# Shaping a minibinder against a DUF2147 protein

The target is a bacterial protein containing a DUF2147 domain. Its binding site lies mostly on beta strands, where polar and positively charged side chains sit beside a hydrophobic loop.

Target sequence: MRHLSTILTAICLMWATSVATEPALGVWKSEPGETGGYIHVEIMPCENNLCGIIIEVVGNDNRSIIGRNIINGMKIKGNGKYNGGTIWAPDTDKTYRSHMTLDEDVLTVSGCVAIILCRGQKWTRLE

Our starting point is a helical minibinder of 94 residues: NIDADFSGYPPERAKVERKLYKLFEILVKNGYSDEDILRTIAEGDIEDLDDFAQIIDDPNLSIADLEAMLRRLIEIFAKANPGLKEELEDILNQ

Predicted complex (target, then binder):
């Protein structure tokens, strides 16, 4: 009986000391398209990287994309910088190499051609 | 539409950034694919291409630093394709 109580206490303490938050985690509203449509993207850990899943579509009938991965393999570089991943553009079904820069509650998400010709868009935090 | 357009024309940029676009215009005109461009940059000893791209895309990058990165790229492609060397180096003299 005494050995079981000691083991349980040690396990609880080990779990209580594990705190990991990455500032880009959470739910983001994409920059609206020309017709005013936009999406909500949940950014979450995937392996050692970040991924993003579409969780809502607003102002457009194409709701079949809800649940799909839009951001894949985004590496955490520190100081609000993320790169080396991809972003999928639902309207054109094209995938771009991507980097992101976080500044407070604004995430600038860039898609790049030939790695270095990039166009960024501003996503705003919802959660 | 429902997404941000990443495929559009690159945004208008300062004089130095326009020289970057001129560089890639010359390369494409001379038969470089995106894969050829990526391979040539990686062979030019740029350690992390994604870090490099994110630095160039930073709107707060100083003009001096952006010019240094332009010179590095021109050096890489001029070495990789000597037949384009004069045309590429002329970008720096604008």
């Amino acid at each position: 009986m005494r050995h079981l109580s000691t083991i349980l206490t040690a396990i609880c303490l080990m779990w209580a000391t594990s705190v990991a938050t990455e500032p880009a985690l959470g739910v983001w509203k994409s920059e609206p398209g020309e017709t005013g449509g936009y999406i909500h993207v949940e950014i979450m850990p995937c392996e050692n990287n970040l991924c993003g899943i579409i969780i809502e579509v607003v102002g457009n009938d194409n709701r079949s994309i809800i649940g799909r991965n839009i951001i894949n393999g985004m590496k955490i570089k520190g100081n609000g910088k993320y790169n080396g991943g991809t972003i999928w553009a639902p309207d054109t079904d094209k995938t771009y190499r991507s980097h992101m820069t976080l500044d407070e509650d604004v995430l600038t998400v860039s898609g790049c051609v030939a790695i270095i010709l990039c166009r960024g868009q501003k996503w705003t935090r919802l959660e | 539409n429902i997404d941000a357009d990443f495929s559009g024309y690159p945004p208008e940029r300062a004089k130095v950034e326009r020289k970057l676009y001129k560089l890639f215009e010359i390369l494409v005109k001379n038969g470089y694919s995106d894969e050829d461009i990526l391979r040539t940059i990686a062979e030019g000893d740029i350690e992390d291409l994604d870090d490099f791209a994110q630095i160039i895309d930073d709107p707060n990058l100083s003009i001096a630093d952006l010019e240094a990165m332009l010179r590095r790229l021109i050096e890489i492609f001029a070495k990789a394709n000597p037949g384009l060397k004069e045309e590429l180096e002329d970008i720096l003299n604008q």

Each round makes one change to the template, meaning the best design so far. All structures and outcomes here are computed predictions, and none has been tested at the bench.

## Helix 3 and the N-terminal loop

Round 1. What does Q54E do to binding?

Prediction: Binding becomes much weaker. Gln54, on binder helix 3, rests against target Lys81 and His99 and hydrogen-bonds to Asn83, Thr101 and the backbone of Tyr82 and Met100. With glutamate, no reliable binding arrangement emerges. Its shape is similar, so the likely problem is trading an amide that donates hydrogen bonds for a charged group that only accepts them.

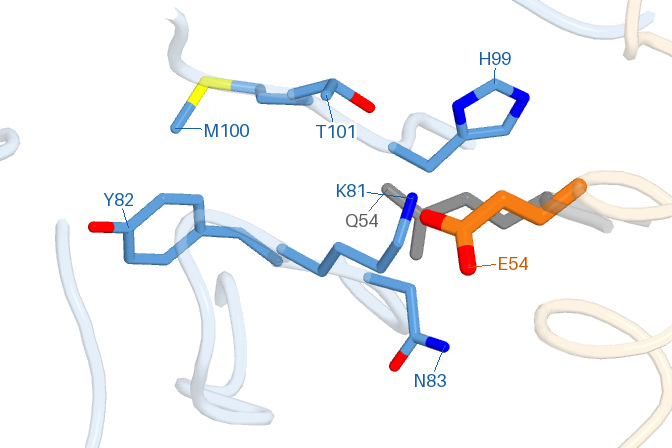
Q54E near target Tyr82, Asn83, His99 and Thr101, with the old side chain gray, the new one orange and target residues blue. These views use one predicted model apiece and draw its polar contacts as dashes; the text counts only contacts that most of the models share.

Round 2. Is binding impaired by D3F?

Prediction: No, it's preserved. Asp3, in the binder's N-terminal loop, sits near the like-charged target Asp91. Phenylalanine removes that pairing and reaches hydrophobic target residues including Ile39, Ile70 and Trp123. However, the binder's helices lose contacts with target Ala114 and Ile115, which may offset any benefit. The template keeps Asp3.

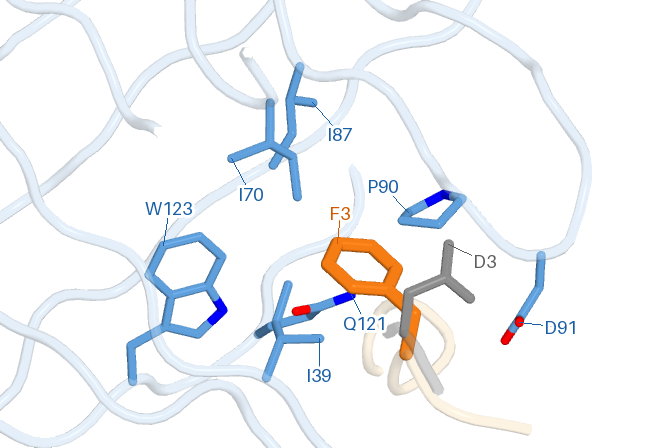
D3F with target Ile39, Ile70, Asp91 and Trp123.

Round 3. Does A4D cost us anything?

Prediction: No cost; binding holds. Ala4, in the same binder loop, touches target Gln121, whereas aspartate finds no lasting partner. Its neighbors shed some contacts too, suggesting that these contribute little. Ala4 stays.

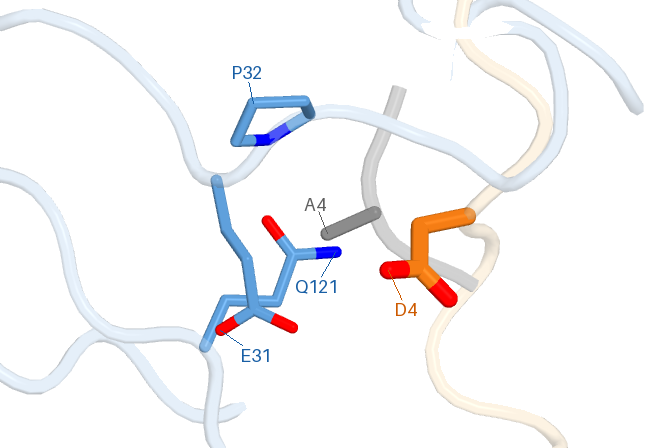
A4D with target Glu31, Pro32 and Gln121.

Round 4. Would Q54T count as an affinity-maturing change?

Prediction: No, it erodes affinity badly. The variant cannot be placed on the target with confidence. Threonine is polar but short and branched, and probably cannot span from target Asn83 to Thr101 as the binder's glutamine does.

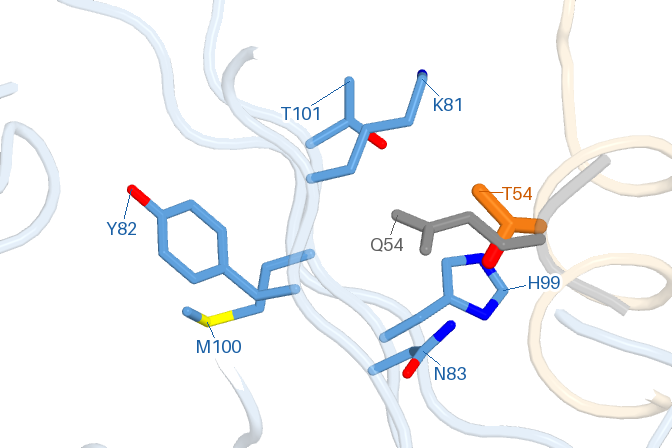
Q54T with target Lys81, Asn83, His99 and Thr101.

## Helix 1 and the target's hydrophobic loop

Round 5. Is F24Y an upgrade or a downgrade for binding?

Prediction: A large upgrade. Phe24, on binder helix 1, lies against target Ile116 and Leu117. Tyrosine keeps Leu117 and meets Val113 and Ala114 in place of Ile116. No hydrogen bond to the target appears for the added hydroxyl, so the gain may come from how the ring settles against this hydrophobic stretch. F24Y joins the template.

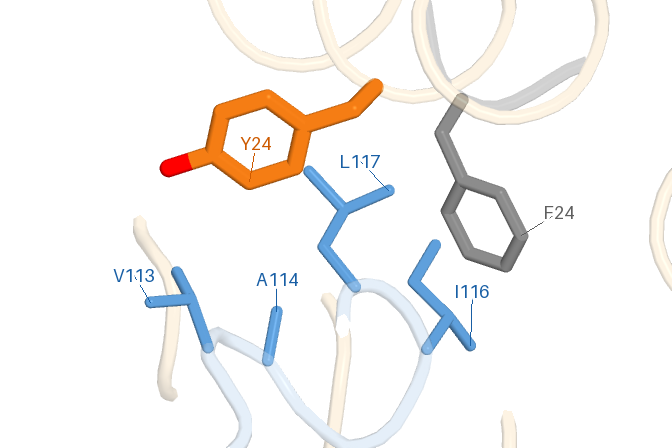
F24Y with target Val113, Ala114, Ile116 and Leu117.

## The binder's N-terminus

Round 6. With the binder's Tyr24 in place, what consequence does D3F have?

Prediction: Essentially none; binding is unchanged. Phenylalanine keeps the backbone hydrogen bond to target Asp91 and adds contacts with Ile39, Ile70, Ala89, Pro90 and Gln121. Nothing is lost elsewhere this time, so the contacts don't explain the flat result. The template retains aspartate.

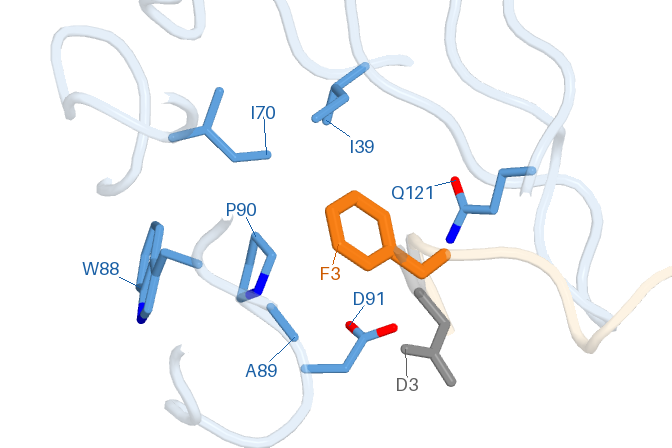
D3F with target Ile39, Ile70, Pro90 and Asp91.

Round 7. Does N1S impair binding?

Prediction: No, binding is preserved. The binder's Asn1 hydrogen-bonds to the backbone of target Glu34 and, through its own backbone, to Thr35. Serine keeps the Thr35 link and pairs backbone to backbone with target Gly37. Such bonds need no particular side chain, which may explain the tolerance. The change is not kept.

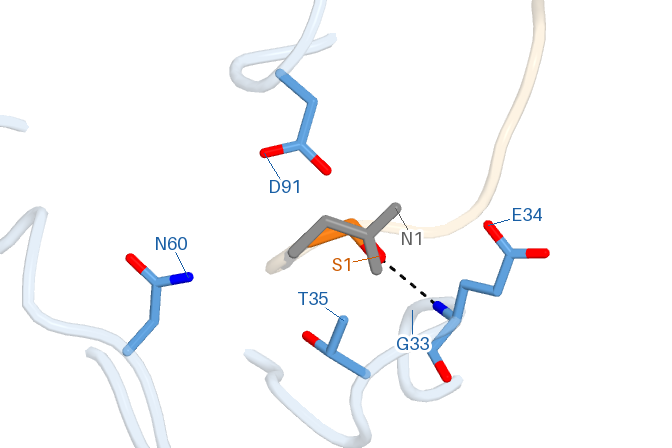
N1S with target Gly33, Glu34 and Thr35.

Round 8. Is there a price to pay for N1H?

Prediction: No, binding holds. Histidine gives up the bonds to target Glu34 and Thr35 without forming steady replacements. The binder shifts, bringing its Leu38 against target Ala114. The first residue seems a minor contributor, and it remains asparagine.

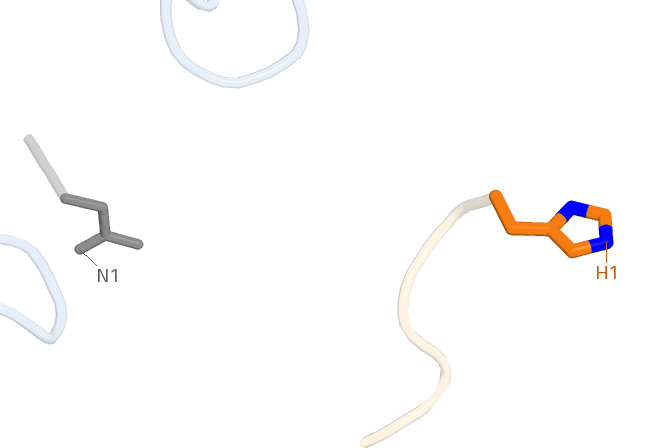
N1H, with the old binder laid onto the new pose and no target residue close enough to draw.

## Around the target's loop and neighboring strands

Round 9. Would I56K be considered affinity-maturing?

Prediction: Yes, it matures affinity. Ile56, on binder helix 3, has no stable contact with the target, while lysine hydrogen-bonds to the backbone of target Ile116. A long side chain tipped with an amine plausibly suits an exposed backbone carbonyl. Binder Ile37 also takes over from Leu73 against target Ile116, and binder Leu38 gains target Ala114, so repacking may contribute. I56K is carried forward.

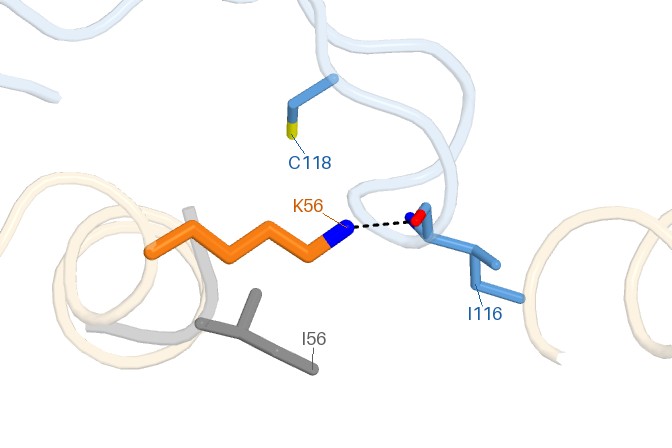
I56K with target Ile116 and Cys118, the old binder laid onto the new pose.

Round 10. For binding, is the D34F variant a step up or down?

Prediction: A long step down. Asp34, on binder helix 2, sits against target Ala114, and with phenylalanine there is no convincing model of the complex. Although this target loop is hydrophobic, the ring may be too bulky for the space.

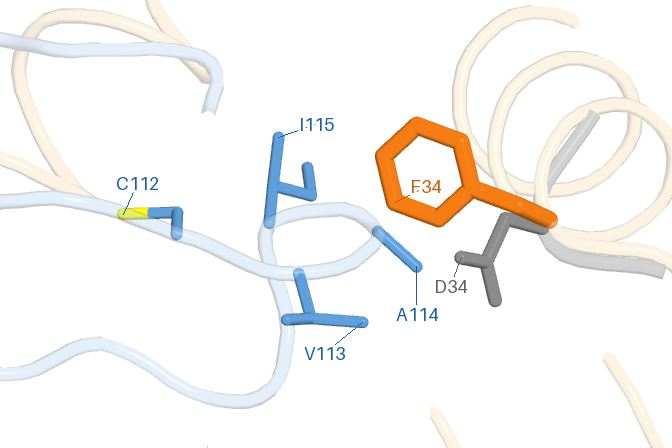
D34F laid onto the earlier design's pose, with target Cys112, Val113, Ala114 and Ile115.

Round 11. How does D57K affect binding?

Prediction: Binding becomes far weaker. In the current template, Asp57 on helix 3 hydrogen-bonds to target His99 and Thr101. The lysine variant finds no dependable placement. Lysine is longer, oppositely charged and unable to accept hydrogen bonds when protonated, and any of these could spoil the fit.

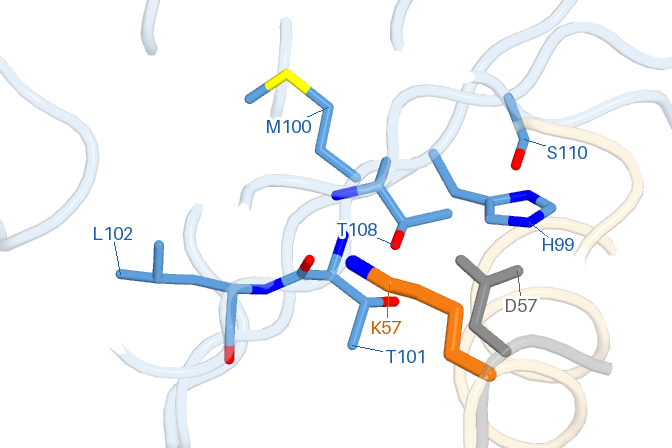
D57K laid onto the earlier design's pose, with target His99, Thr101 and Ser110.

Round 12. Is binding harmed by D5N?

Prediction: Yes, severely. Asp5, in the binder's N-terminal loop, only grazes target Arg119, yet asparagine leaves the binder's position uncertain. Losing a negative charge near arginine might matter, but so faint a contact doesn't explain so large a drop.

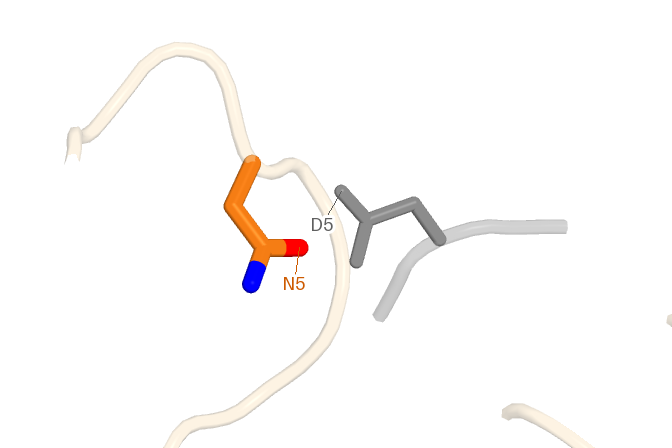
D5N laid onto the earlier design's pose, with no target residue close enough to draw.

Round 13. Does Q54T cost us binding now that the template carries Tyr24 and Lys56?

Prediction: Yes, much of it is lost. This time there is a modelled complex to inspect. Threonine keeps target Asn83 and His99 but loses the contact with Lys81 and the hydrogen bonds to Tyr82, Met100 and Thr101. Together with Q54E, this suggests that the position needs both glutamine's reach and its amide.

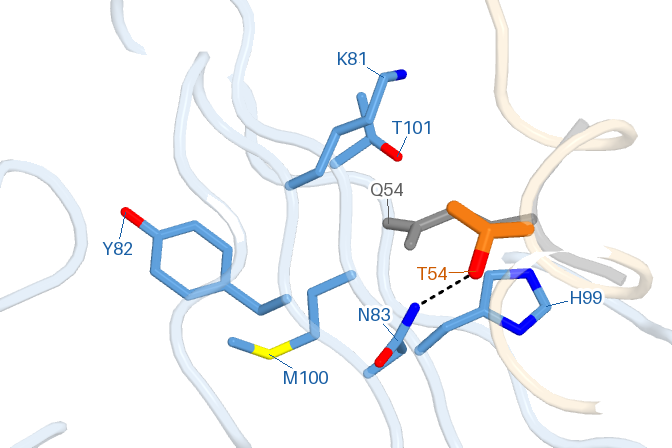
Q54T with target Tyr82, Asn83, His99, Met100 and Thr101.

Round 14. Does F77Y qualify as affinity maturation?

Prediction: No, it erodes affinity sharply. Phe77, on binder helix 4, just brushes target Ile116. Tyrosine makes no persistent target contact, and binder Asp34 loses touch with target Ala114. These small differences hardly account for the result; perhaps the hydroxyl disturbs the binder's own core.

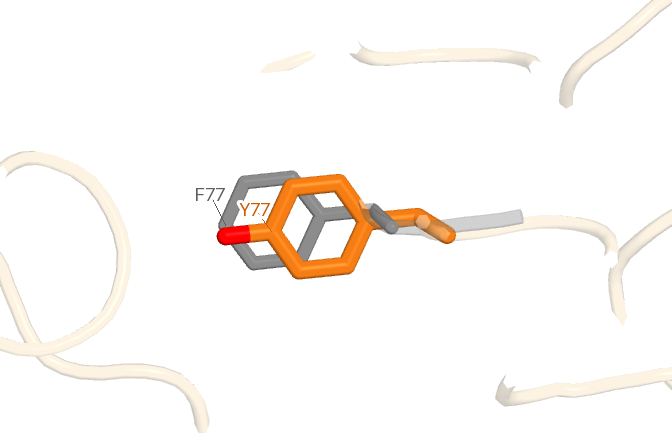
F77Y, with the old binder laid onto the new pose and no target residue close enough to draw.

## Facing target Arg97 and Ile115

Round 15. Is D50L an upgrade or a downgrade?

Prediction: A major downgrade. Asp50, on binder helix 3, lies against target Asn83 and Gly84 and forms a salt bridge with Arg97. Leucine retains only Gly84, and the salt bridges from binder Asp48 and Asp51 to target Lys77 disappear as well. A greasy side chain seems poorly suited to this polar patch.

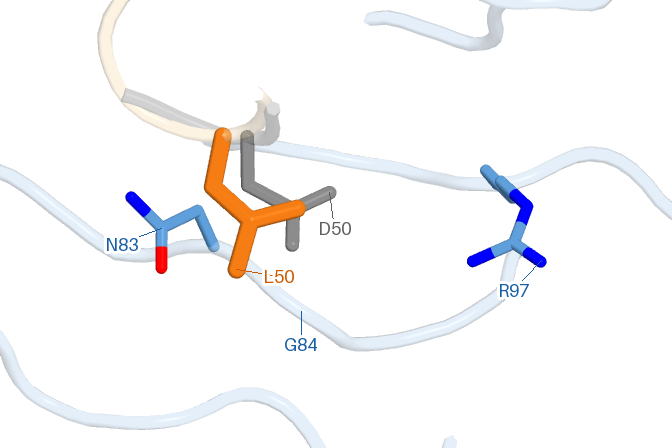
D50L with target Asn83, Gly84 and Arg97.

Round 16. What happens to binding with L49Q?

Prediction: It stays about the same. Leu49, on binder helix 3, touches target Ile115, and so does glutamine, presumably through its methylene groups. Binder Tyr24 loses its contact with target Ala114 at no evident cost. The template keeps leucine.

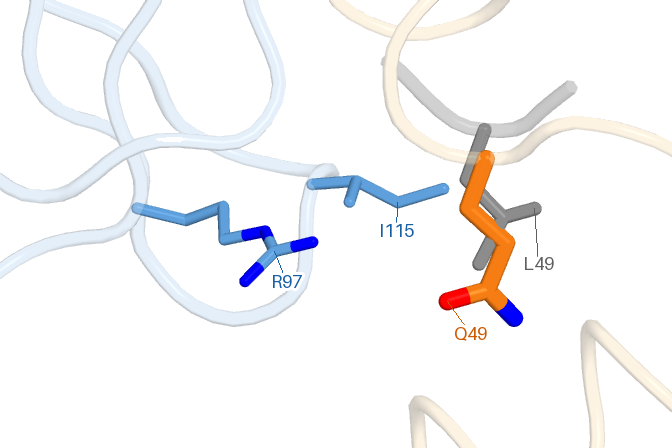
L49Q with target Arg97 and Ile115.

Round 17. Is binding impaired by L38E?

Prediction: Not at all; it's enhanced. Leu38, on binder helix 2, nestles against target Ala114 and Ile115. Glutamate preserves those contacts and adds a salt bridge to target Arg97. It appears to suit the border between two surfaces, with its carbon stem on the hydrophobic loop and its charged tip at the arginine. L38E enters the template.

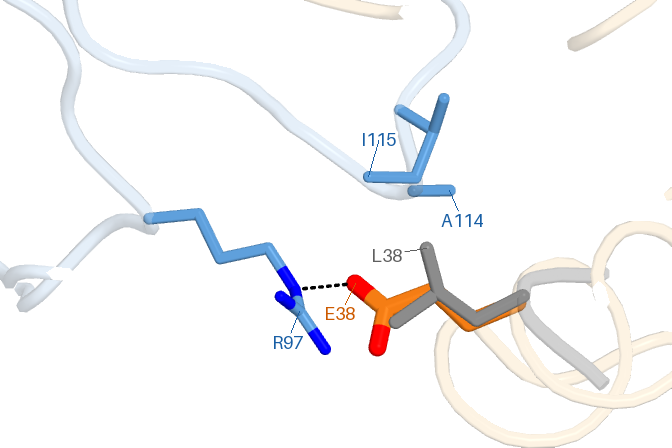
L38E with target Arg97, Ala114 and Ile115.

Round 18. Would D50N mature affinity?

Prediction: No, affinity stays flat. Asparagine remains against target Asn83 and Gly84, and a hydrogen bond to Arg97 replaces the salt bridge. With binder Glu38 now pairing with that arginine, a charge at position 50 may be dispensable. Asp50 stays.

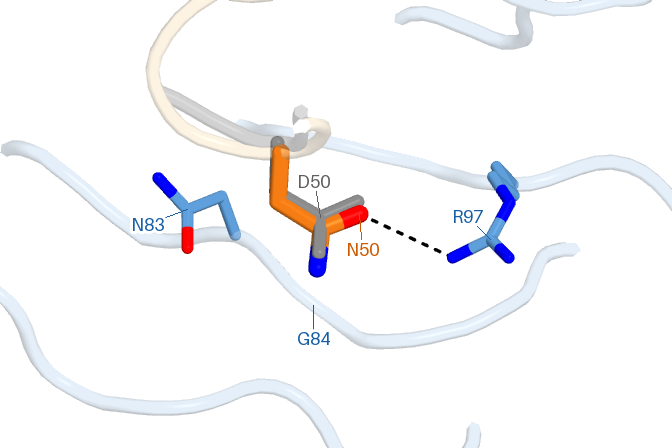
D50N with target Asn83, Gly84 and Arg97.

Round 19. Does D50Q move binding up or down?

Prediction: Neither; it's a sideways move, and the template is unchanged. Glutamine loses the salt bridge but still touches target Asn83, Gly84 and Arg97. Polarity may matter more than charge here, although leucine was tried before the binder gained Glu38, so the comparison is imperfect.

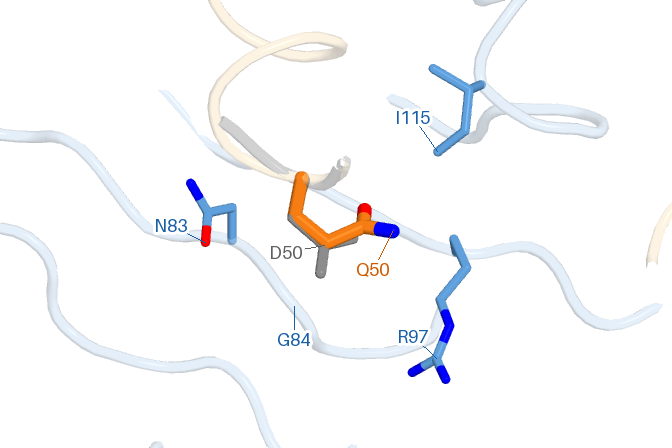
D50Q with target Asn83, Gly84, Arg97 and Ile115.

## The whole interface

The best design combines F24Y, I56K and L38E. It is predicted to bind far better than the starting design, and its interface is modelled with confidence.

Final sequence: NIDADFSGYPPERAKVERKLYKLYEILVKNGYSDEDIERTIAEGDIEDLDDFAQIKDDPNLSIADLEAMLRRLIEIFAKANPGLKEELEDILNQ

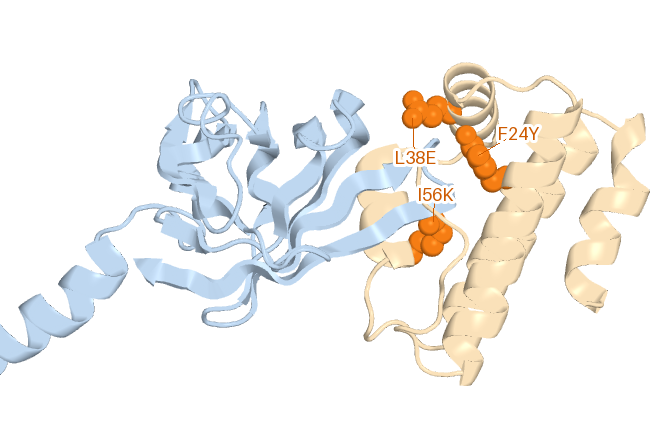
The final complex, with the target pale blue, the binder pale orange and the side chains changed by F24Y, I56K and L38E as orange spheres.

So what does this target want? On its polar strands, the predictions favor glutamine at binder position 54, reaching between target Asn83 and Thr101, and aspartate at 57, bonded to target His99. Near target Arg97, they favor glutamate at binder position 38 and a polar residue at 50, where aspartate, asparagine and glutamine all serve once Glu38 is present.

Along the target's hydrophobic stretch from Val113 to Leu117, the models prefer tyrosine at binder position 24 to cover the side chains and lysine at 56 to bond with the backbone. Binder positions 1, 3, 4 and 49 tolerate the changes tried.

In the binder, the predictions argue against shortening or charging Gln54, reversing the charge of Asp57, or placing leucine at 50 or phenylalanine at 34. They also favor keeping Asp5 and Phe77, even though neither makes much contact with the target.